The target is a YlxR domain-containing protein from Chloroflexota.

Target sequence: MLRARDAKKRKLTLKRMSRKNKHIPQRTCIACRQTRDKENLIRLVCSDGGIVEVDPSAKKPGRGAYLCLQKDCWEIGLKGNRLEHALRTKLSIDNRQALIEYSNNLPGGSRI

Starting antibody Fv, numbered sequentially along each chain: VH: QVQLVQSGAEVKKPGSSVKVSCKASGGTFSNYNIHWVRQAPGQGLEWMGEIKLRFGIRDYNQRFKGRVTITADESTSTAYMELSSLRSEDTAVYYCARNELEIASLYLDIWGQGTLVTVSS VL: DIVMTQTPLSLSVTPGQPASISCRSSQSLLDDDGETYLHWYLQKPGQSPQLLIYEVSNRASGVPDRFSGSGSGTDFTLKISRVEAEDVGVYYCMQINVGSLTFGQGTKLEIK

The predicted pose of the binder on its target:
Amino acid sequence: MLRARDAKKRKLTLKRMSRKNKHIPQRTCIACRQTRDKENLIRLVCSDGGIVEVDPSAKKPGRGAYLCLQKDCWEIGLKGNRLEHALRTKLSIDNRQALIEYSNNLPGGSRI
Amino acid sequence: QVQLVQSGAEVKKPGSSVKVSCKASGGTFSNYNIHWVRQAPGQGLEWMGEIKLRFGIRDYNQRFKGRVTITADESTSTAYMELSSLRSEDTAVYYCARNELEIASLYLDIWGQGTLVTVSS
Amino acid sequence: DIVMTQTPLSLSVTPGQPASISCRSSQSLLDDDGETYLHWYLQKPGQSPQLLIYEVSNRASGVPDRFSGSGSGTDFTLKISRVEAEDVGVYYCMQINVGSLTFGQGTKLEIK
Repeated sequence: MLRARDAKKRKLTLKRMSRKNKHIPQRTCIACRQTRDKENLIRLVCSDGGIVEVDPSAKKPGRGAYLCLQKDCWEIGLKGNRLEHALRTKLSIDNRQALIEYSNNLPGGSRI
Repeated sequence: QVQLVQSGAEVKKPGSSVKVSCKASGGTFSNYNIHWVRQAPGQGLEWMGEIKLRFGIRDYNQRFKGRVTITADESTSTAYMELSSLRSEDTAVYYCARNELEIASLYLDIWGQGTLVTVSS
Repeated sequence: DIVMTQTPLSLSVTPGQPASISCRSSQSLLDDDGETYLHWYLQKPGQSPQLLIYEVSNRASGVPDRFSGSGSGTDFTLKISRVEAEDVGVYYCMQINVGSLTFGQGTKLEIK
């Protein structure tokens, strides 16, 4: 009867203990709007030339936007205006296509 | 045009449950985040929870924890909100509303017409 | 929980005169992406709420330019430069964050 509640409570406690041992900055994915440790997200940044690129080191200067390591998040994040809104820039057709191609190597749906 | 059409008014007894439906038309239902908001007579708006359909993520207002269940049926483009253990204070108009995933601003742009649920002895 | 406090709760305005509604949050609404997800809704008598202003200051489609929004951090304002009879109803500010969506108490606008 209480195992589902006990499991959920135990999972929450373990998450709190992990955060207490090490302060890891957290960011929100622009697609699913879930908050995760920064190391579990991919940073995108707009370069000086106005090109949006993946920032694997997360050290490039400027405004960043973050997406999960999941293809569904990239599919939603690259639709409409989400990435453009987050980075306050416009994506050219070629720039958007390059980011889509990067995402094709990511695992499928976050729910799976 | 995108529409959200809700089920009709209901009269319930204390201790029972109610399940309100919200049928979407005119768009891509899997791209909706469906929110539920209630309004007691003469009172303000109170958020109950949401479902992010594309991601299968559900979030609930803690004030309703354990009493609210939000589900959806993609084959009928219908979201549901079930409120259990009803009390007279749950008498309200219940709204569904959407945030469309392709719109970054997170606003609720389309609202259902509301469903009056009356809880009385 | 983020508490949203509106003032005044009731406003009676002569047609053609300005109106101003304040909304204060219990903590800053500036997100880590530099955005502020603060929106204003109008609920006309007998109707569902409708979007007026999104992200502090942007008018929704079809909203007259006599409506304007401003503010930052914890303090936000909705202004109507010239109140008209069709503006009667209850005005709500709303904030949205991960797992949290909170309305102000509402401000009832009446014509006197």

All structures and outcomes here are computed predictions, not measurements.

The heavy Phe55 to Ile mutant is a drop, predicted to bind worse than the start. Phe55, in CDR-H2, packs against target Ala31, Cys32, Asp72, Cys73 and Ile76, while Ile gives no reliable pose. A smaller, branched side chain probably cannot span this patch between loop and helix.

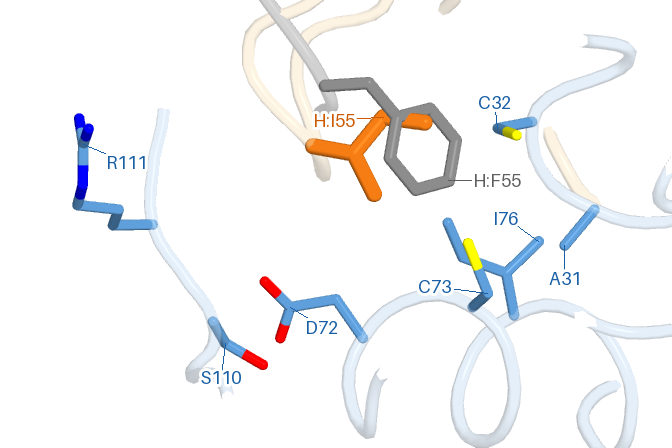
Heavy Phe55 to Ile, with the old side chain gray, the new one orange, and target residues including Cys32, Cys73 and Ile76 blue. Throughout, dashed lines are the polar contacts of just the one model drawn; the discussion ignores those that don't recur across predictions.

Here's the deal with heavy Glu100 to Ser: predicted binding is about the same. Either residue at this CDR-H3 position only grazes target Arg82, so the charge seems to contribute little. Glu stays.

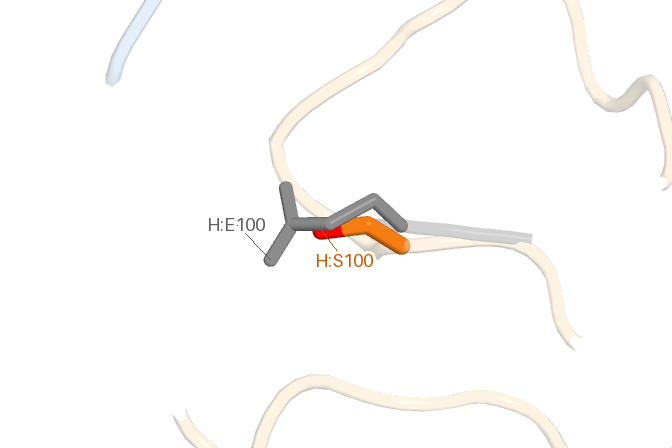
Heavy Glu100 to Ser, with no target residue close enough to draw.

With heavy Leu53 to Asp plus light Tyr37 to Glu, predicted binding stays put, and neither is kept. In CDR-H2, Asp53 brushes target Arg111 where Leu had no steady contact, while the CDR-L1 replacement gives up packing on target His85. Elsewhere, heavy Ile103 gains a backbone hydrogen bond to target Arg82, and light Asp33 loses its salt bridge to target Arg33. These changes may offset each other.

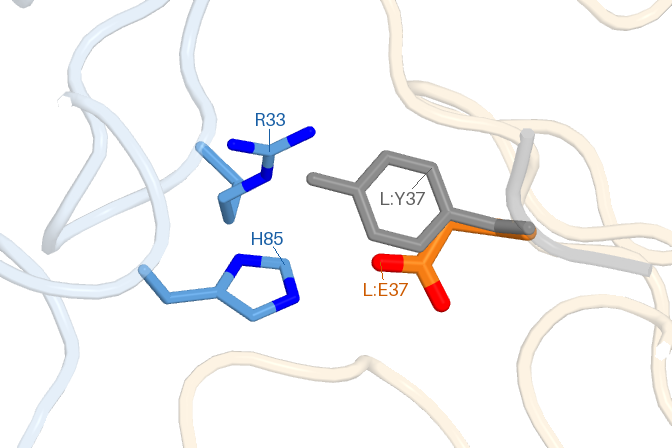
Light Tyr37 to Glu, with target Arg33 and His85.

The heavy Glu102 to Trp mutant brings no predicted gain or loss. Glu102, in CDR-H3, rests against target Lys79, and Trp reaches Ile76 and Gly80 as well. The extra surface apparently buys nothing, so Glu remains.

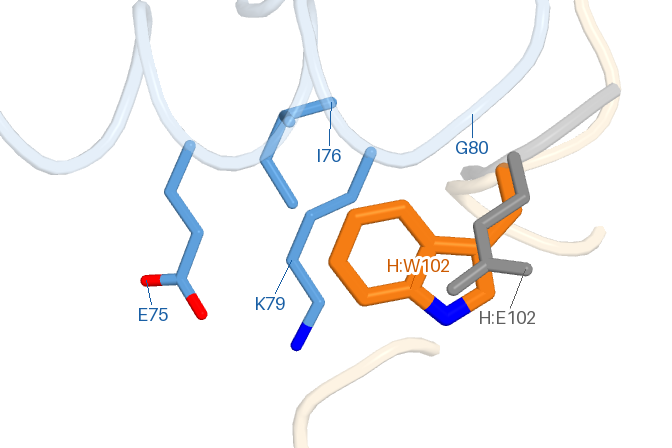
Heavy Glu102 to Trp, with target Ile76, Lys79 and Gly80.

The story with heavy Phe55 to Leu is that it is predicted to bind worse. The ring's packing around target Cys32 and Ile76 gives way to an uncertain pose. Leu, like Ile, is hydrophobic, which suggests that the ring's size and flat shape matter too.

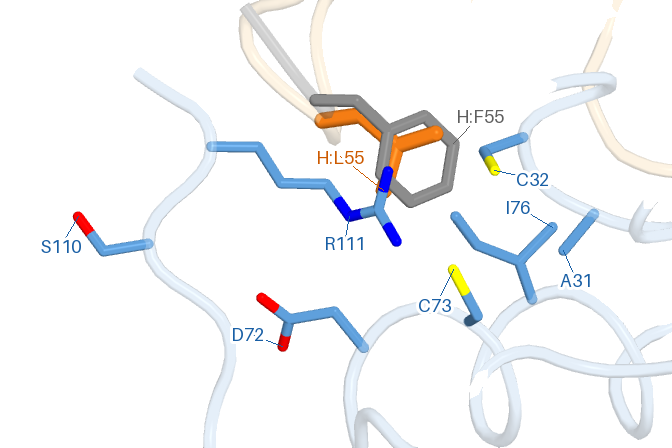
Heavy Phe55 to Leu, with target Cys32, Cys73 and Ile76.

What happens to predicted binding with heavy Arg54 to Trp is that it goes down. This CDR-H2 arginine forms salt bridges with Asp72 and Glu75 on a target helix and leans on Ile76. The Trp mutant cannot be placed confidently, plausibly because a neutral ring cannot pair with those acids.

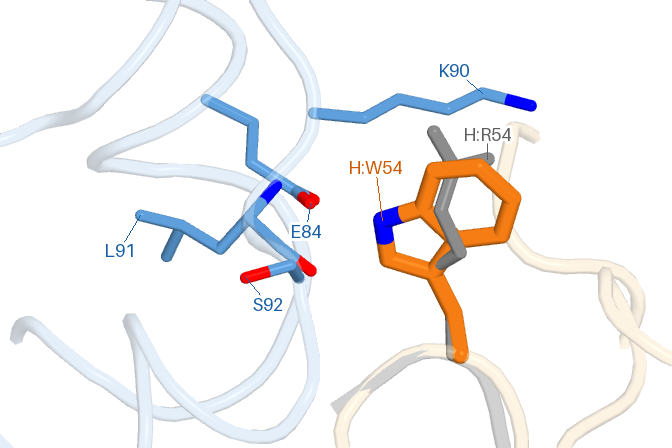
Heavy Arg54 to Trp, with the old binder laid onto the new pose near target Glu84, Lys90 and Leu91.

The heavy Arg54 to Lys mutant is a wash in predicted binding. Lys keeps the salt bridge to target Glu75 and the packing on Ile76, though it loses the bridge to Asp72. Positive charge appears to be the main requirement. Arg is retained.

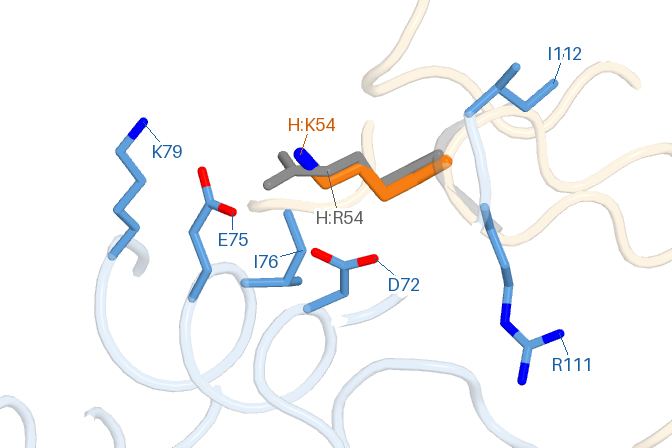
Heavy Arg54 to Lys, with target Asp72, Glu75 and Ile76.

Here's how heavy Glu102 to His comes out: predicted binding is about the same. Packing on target Lys79 becomes a glancing touch on Asn81. Given the similar result with Trp, this position looks tolerant, and the start is still the best design so far.

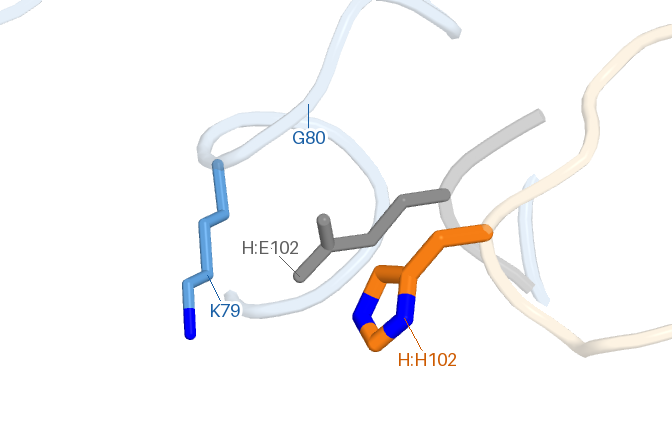
Heavy Glu102 to His, with target Lys79 and Gly80.

When heavy Phe55 to Leu is combined with heavy Ala104 to Phe, predicted binding goes down. Ala104, in CDR-H3, makes a backbone hydrogen bond to target Asn81 and packs against Arg82 and His85, but the double mutant has no trustworthy pose. Leu55 already does poorly alone, so Phe104 cannot be judged separately.

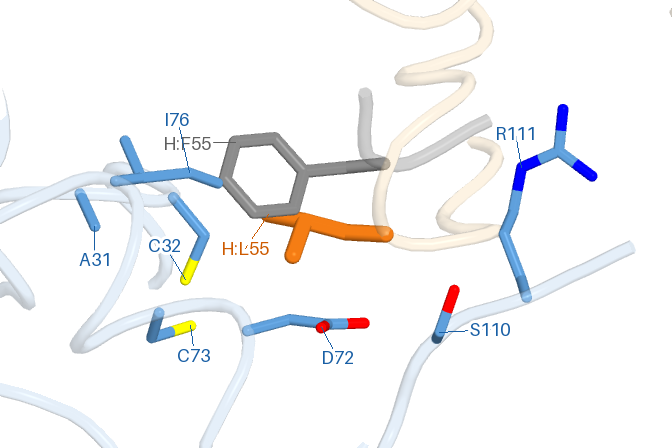
Heavy Phe55 to Leu in the double mutant, with target Cys32, Cys73 and Ile76.

The heavy Ala104 to Glu mutant is a keeper, predicted to bind better. Glu hydrogen-bonds to the backbone of target Asn81 and still packs against Arg82, though no longer His85. A longer, acidic side chain plausibly suits this basic stretch.

Other contacts move too. Heavy Lys52 gains a hydrogen bond to the backbone of target Cys32, heavy Ile57 packs against that cysteine, and heavy Arg54 packs against target Asp72. Light Asp33 loses its backbone hydrogen bond to target Arg63, while light Gly34 and Glu35 let go of target Arg88. This becomes the best design so far.

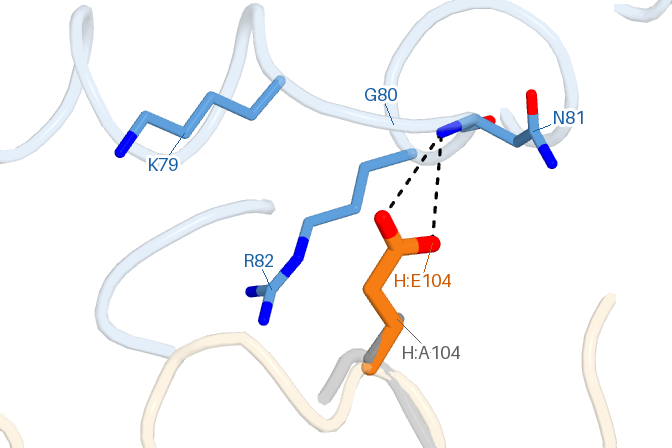
Heavy Ala104 to Glu, with the old binder laid onto the new pose near target Gly80, Asn81 and Arg82.

So here's the deal with heavy Arg54 to Phe: it is predicted to bind far worse than the Glu104 design. Arg pairs with target Asp72 and Glu75, whereas Phe yields no dependable pose. Together with Trp and Lys, this points to a need for positive charge.

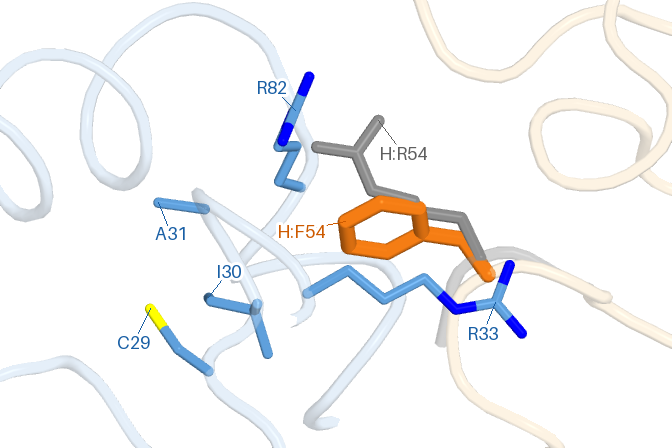
Heavy Arg54 to Phe, with the old binder laid onto the new pose near target Ile30, Arg33 and Arg82.

With heavy Leu101 to His, predicted binding falls sharply. Leu101, in CDR-H3, sits against target Ile76 and makes a backbone hydrogen bond to Arg82. His leaves the pose unresolved, perhaps because a polar ring is a poor partner for isoleucine.

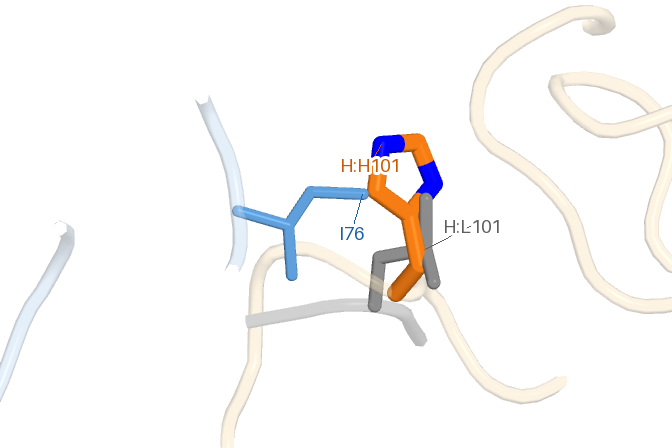
Heavy Leu101 to His, with target Ile76.

The heavy Asp59 to His mutant is a drop, with far worse predicted binding. Asp59, in CDR-H2, hydrogen-bonds to Gln34 on a target strand, and no convincing pose emerges with His. The short carboxylate may offer a geometry or charge that the ring cannot match.

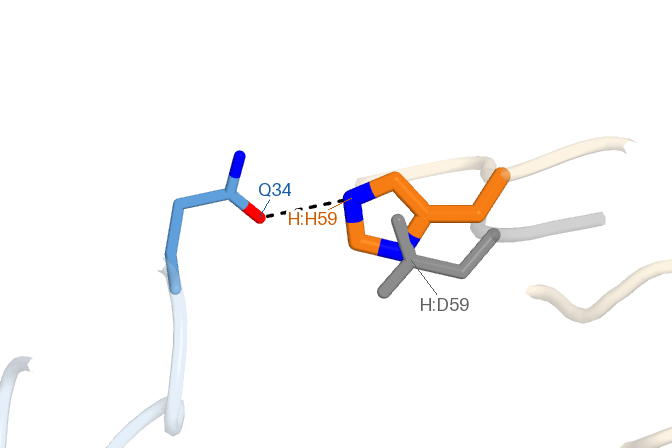
Heavy Asp59 to His, with target Gln34.

Here's where heavy Phe55 to Leu lands with Glu104 in place: predicted binding is far worse. Phe still covers the patch around target Cys32, Cys73 and Ile76, and Leu again gives no reliable pose. The CDR-H3 gain does not seem to make the ring dispensable.

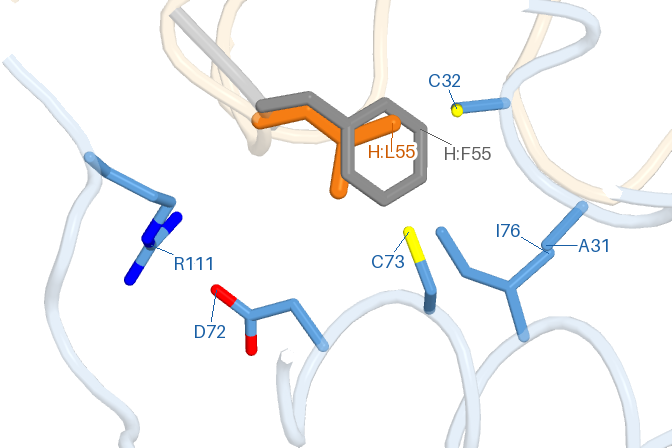
Heavy Phe55 to Leu in the Glu104 design, with target Cys32, Cys73 and Ile76.

What happens to predicted binding with light Glu35 to Arg is that it goes up a lot. In the best design so far, this CDR-L1 glutamate only skims target His85, whereas Arg packs against it. Light Asp33 also settles against that histidine, light Asp32 gains a backbone hydrogen bond to target Arg88, and heavy Glu104 adds a hydrogen bond to the backbone of target Arg82.

Adding positive charge against such a basic target may look odd, but Glu35 has already lost its salt bridge. Arg may help through its reach, or by easing repulsion within the very acidic CDR-L1 loop. It is carried forward.

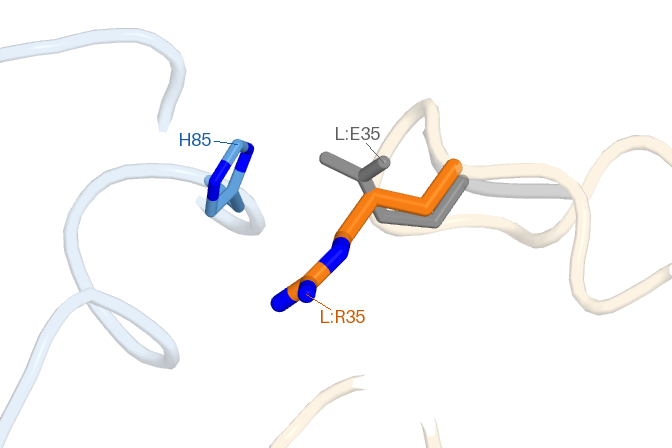
Light Glu35 to Arg, with the old binder laid onto the new pose near target His85.

The light Arg35 to Tyr mutant is one to discard, predicted to bind far worse. Tyr also packs against target His85, but the pose shifts, and light Asp32 and Asp33 lose their respective contacts with target Arg88 and His85. Touching the histidine is apparently not enough, and Arg may also help position the loop.

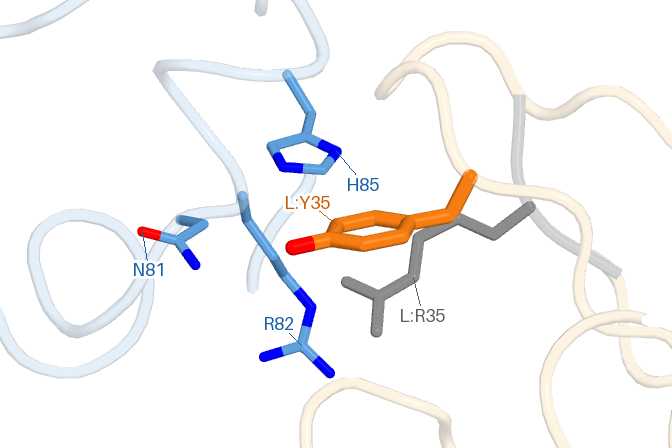
Light Arg35 to Tyr, with target Asn81, Arg82 and His85.

The deal with light Asp32 to Gln plus light Val98 to Pro is that predicted binding improves on the Arg35 design. In CDR-L1, Gln32 keeps the backbone hydrogen bond to target Arg88 but loses the one to Arg63. In CDR-L3, Pro98 keeps Val's packing on target Thr28 and adds Arg33. Heavy Arg54 also ends up near the like-charged target Arg111. The added strand packing may help, but neither replacement is tested alone, so the credit goes to the pair. Both are kept.

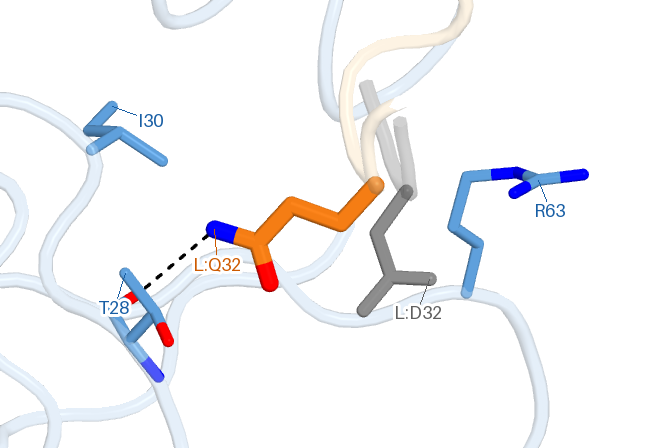
Light Asp32 to Gln, with target Thr28, Ile30 and Arg63.

The best design overall carries heavy Glu104 with light Gln32, Arg35 and Pro98. It has a confidently modelled interface and is predicted to bind far better than the start.

Final sequence: VH: QVQLVQSGAEVKKPGSSVKVSCKASGGTFSNYNIHWVRQAPGQGLEWMGEIKLRFGIRDYNQRFKGRVTITADESTSTAYMELSSLRSEDTAVYYCARNELEIESLYLDIWGQGTLVTVSS VL: DIVMTQTPLSLSVTPGQPASISCRSSQSLLDQDGRTYLHWYLQKPGQSPQLLIYEVSNRASGVPDRFSGSGSGTDFTLKISRVEAEDVGVYYCMQINPGSLTFGQGTKLEIK

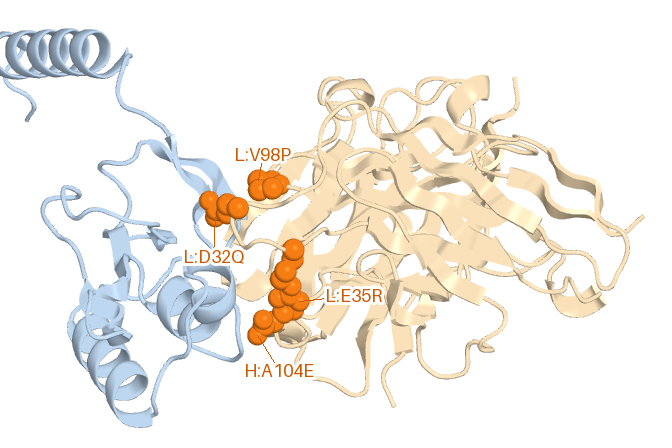
The final complex, with the target pale blue, the binder pale orange, and side chains that differ from the start as orange spheres.

For this target, the predictions favor a heavy chain with aromatic Phe55 over the target's Cys32, Cys73 and Ile76, and hydrophobic Leu101 against that same isoleucine. They also favor Arg or Lys at heavy 54 facing the acids of the target helix, heavy Asp59 for target Gln34, and heavy Glu104, which in the final model binds the backbone of target Asn81 and Arg82 and forms a salt bridge with Arg82. On the light chain, they favor Arg35 against target His85, with Gln32 and Pro98 taken together.

Heavy 100 and 102 look tolerant of the replacements tried. The predictions argue against aliphatic substitutes at heavy 55, neutral aromatics at heavy 54, His at heavy 59 or 101, and Tyr or a return to Glu at light 35.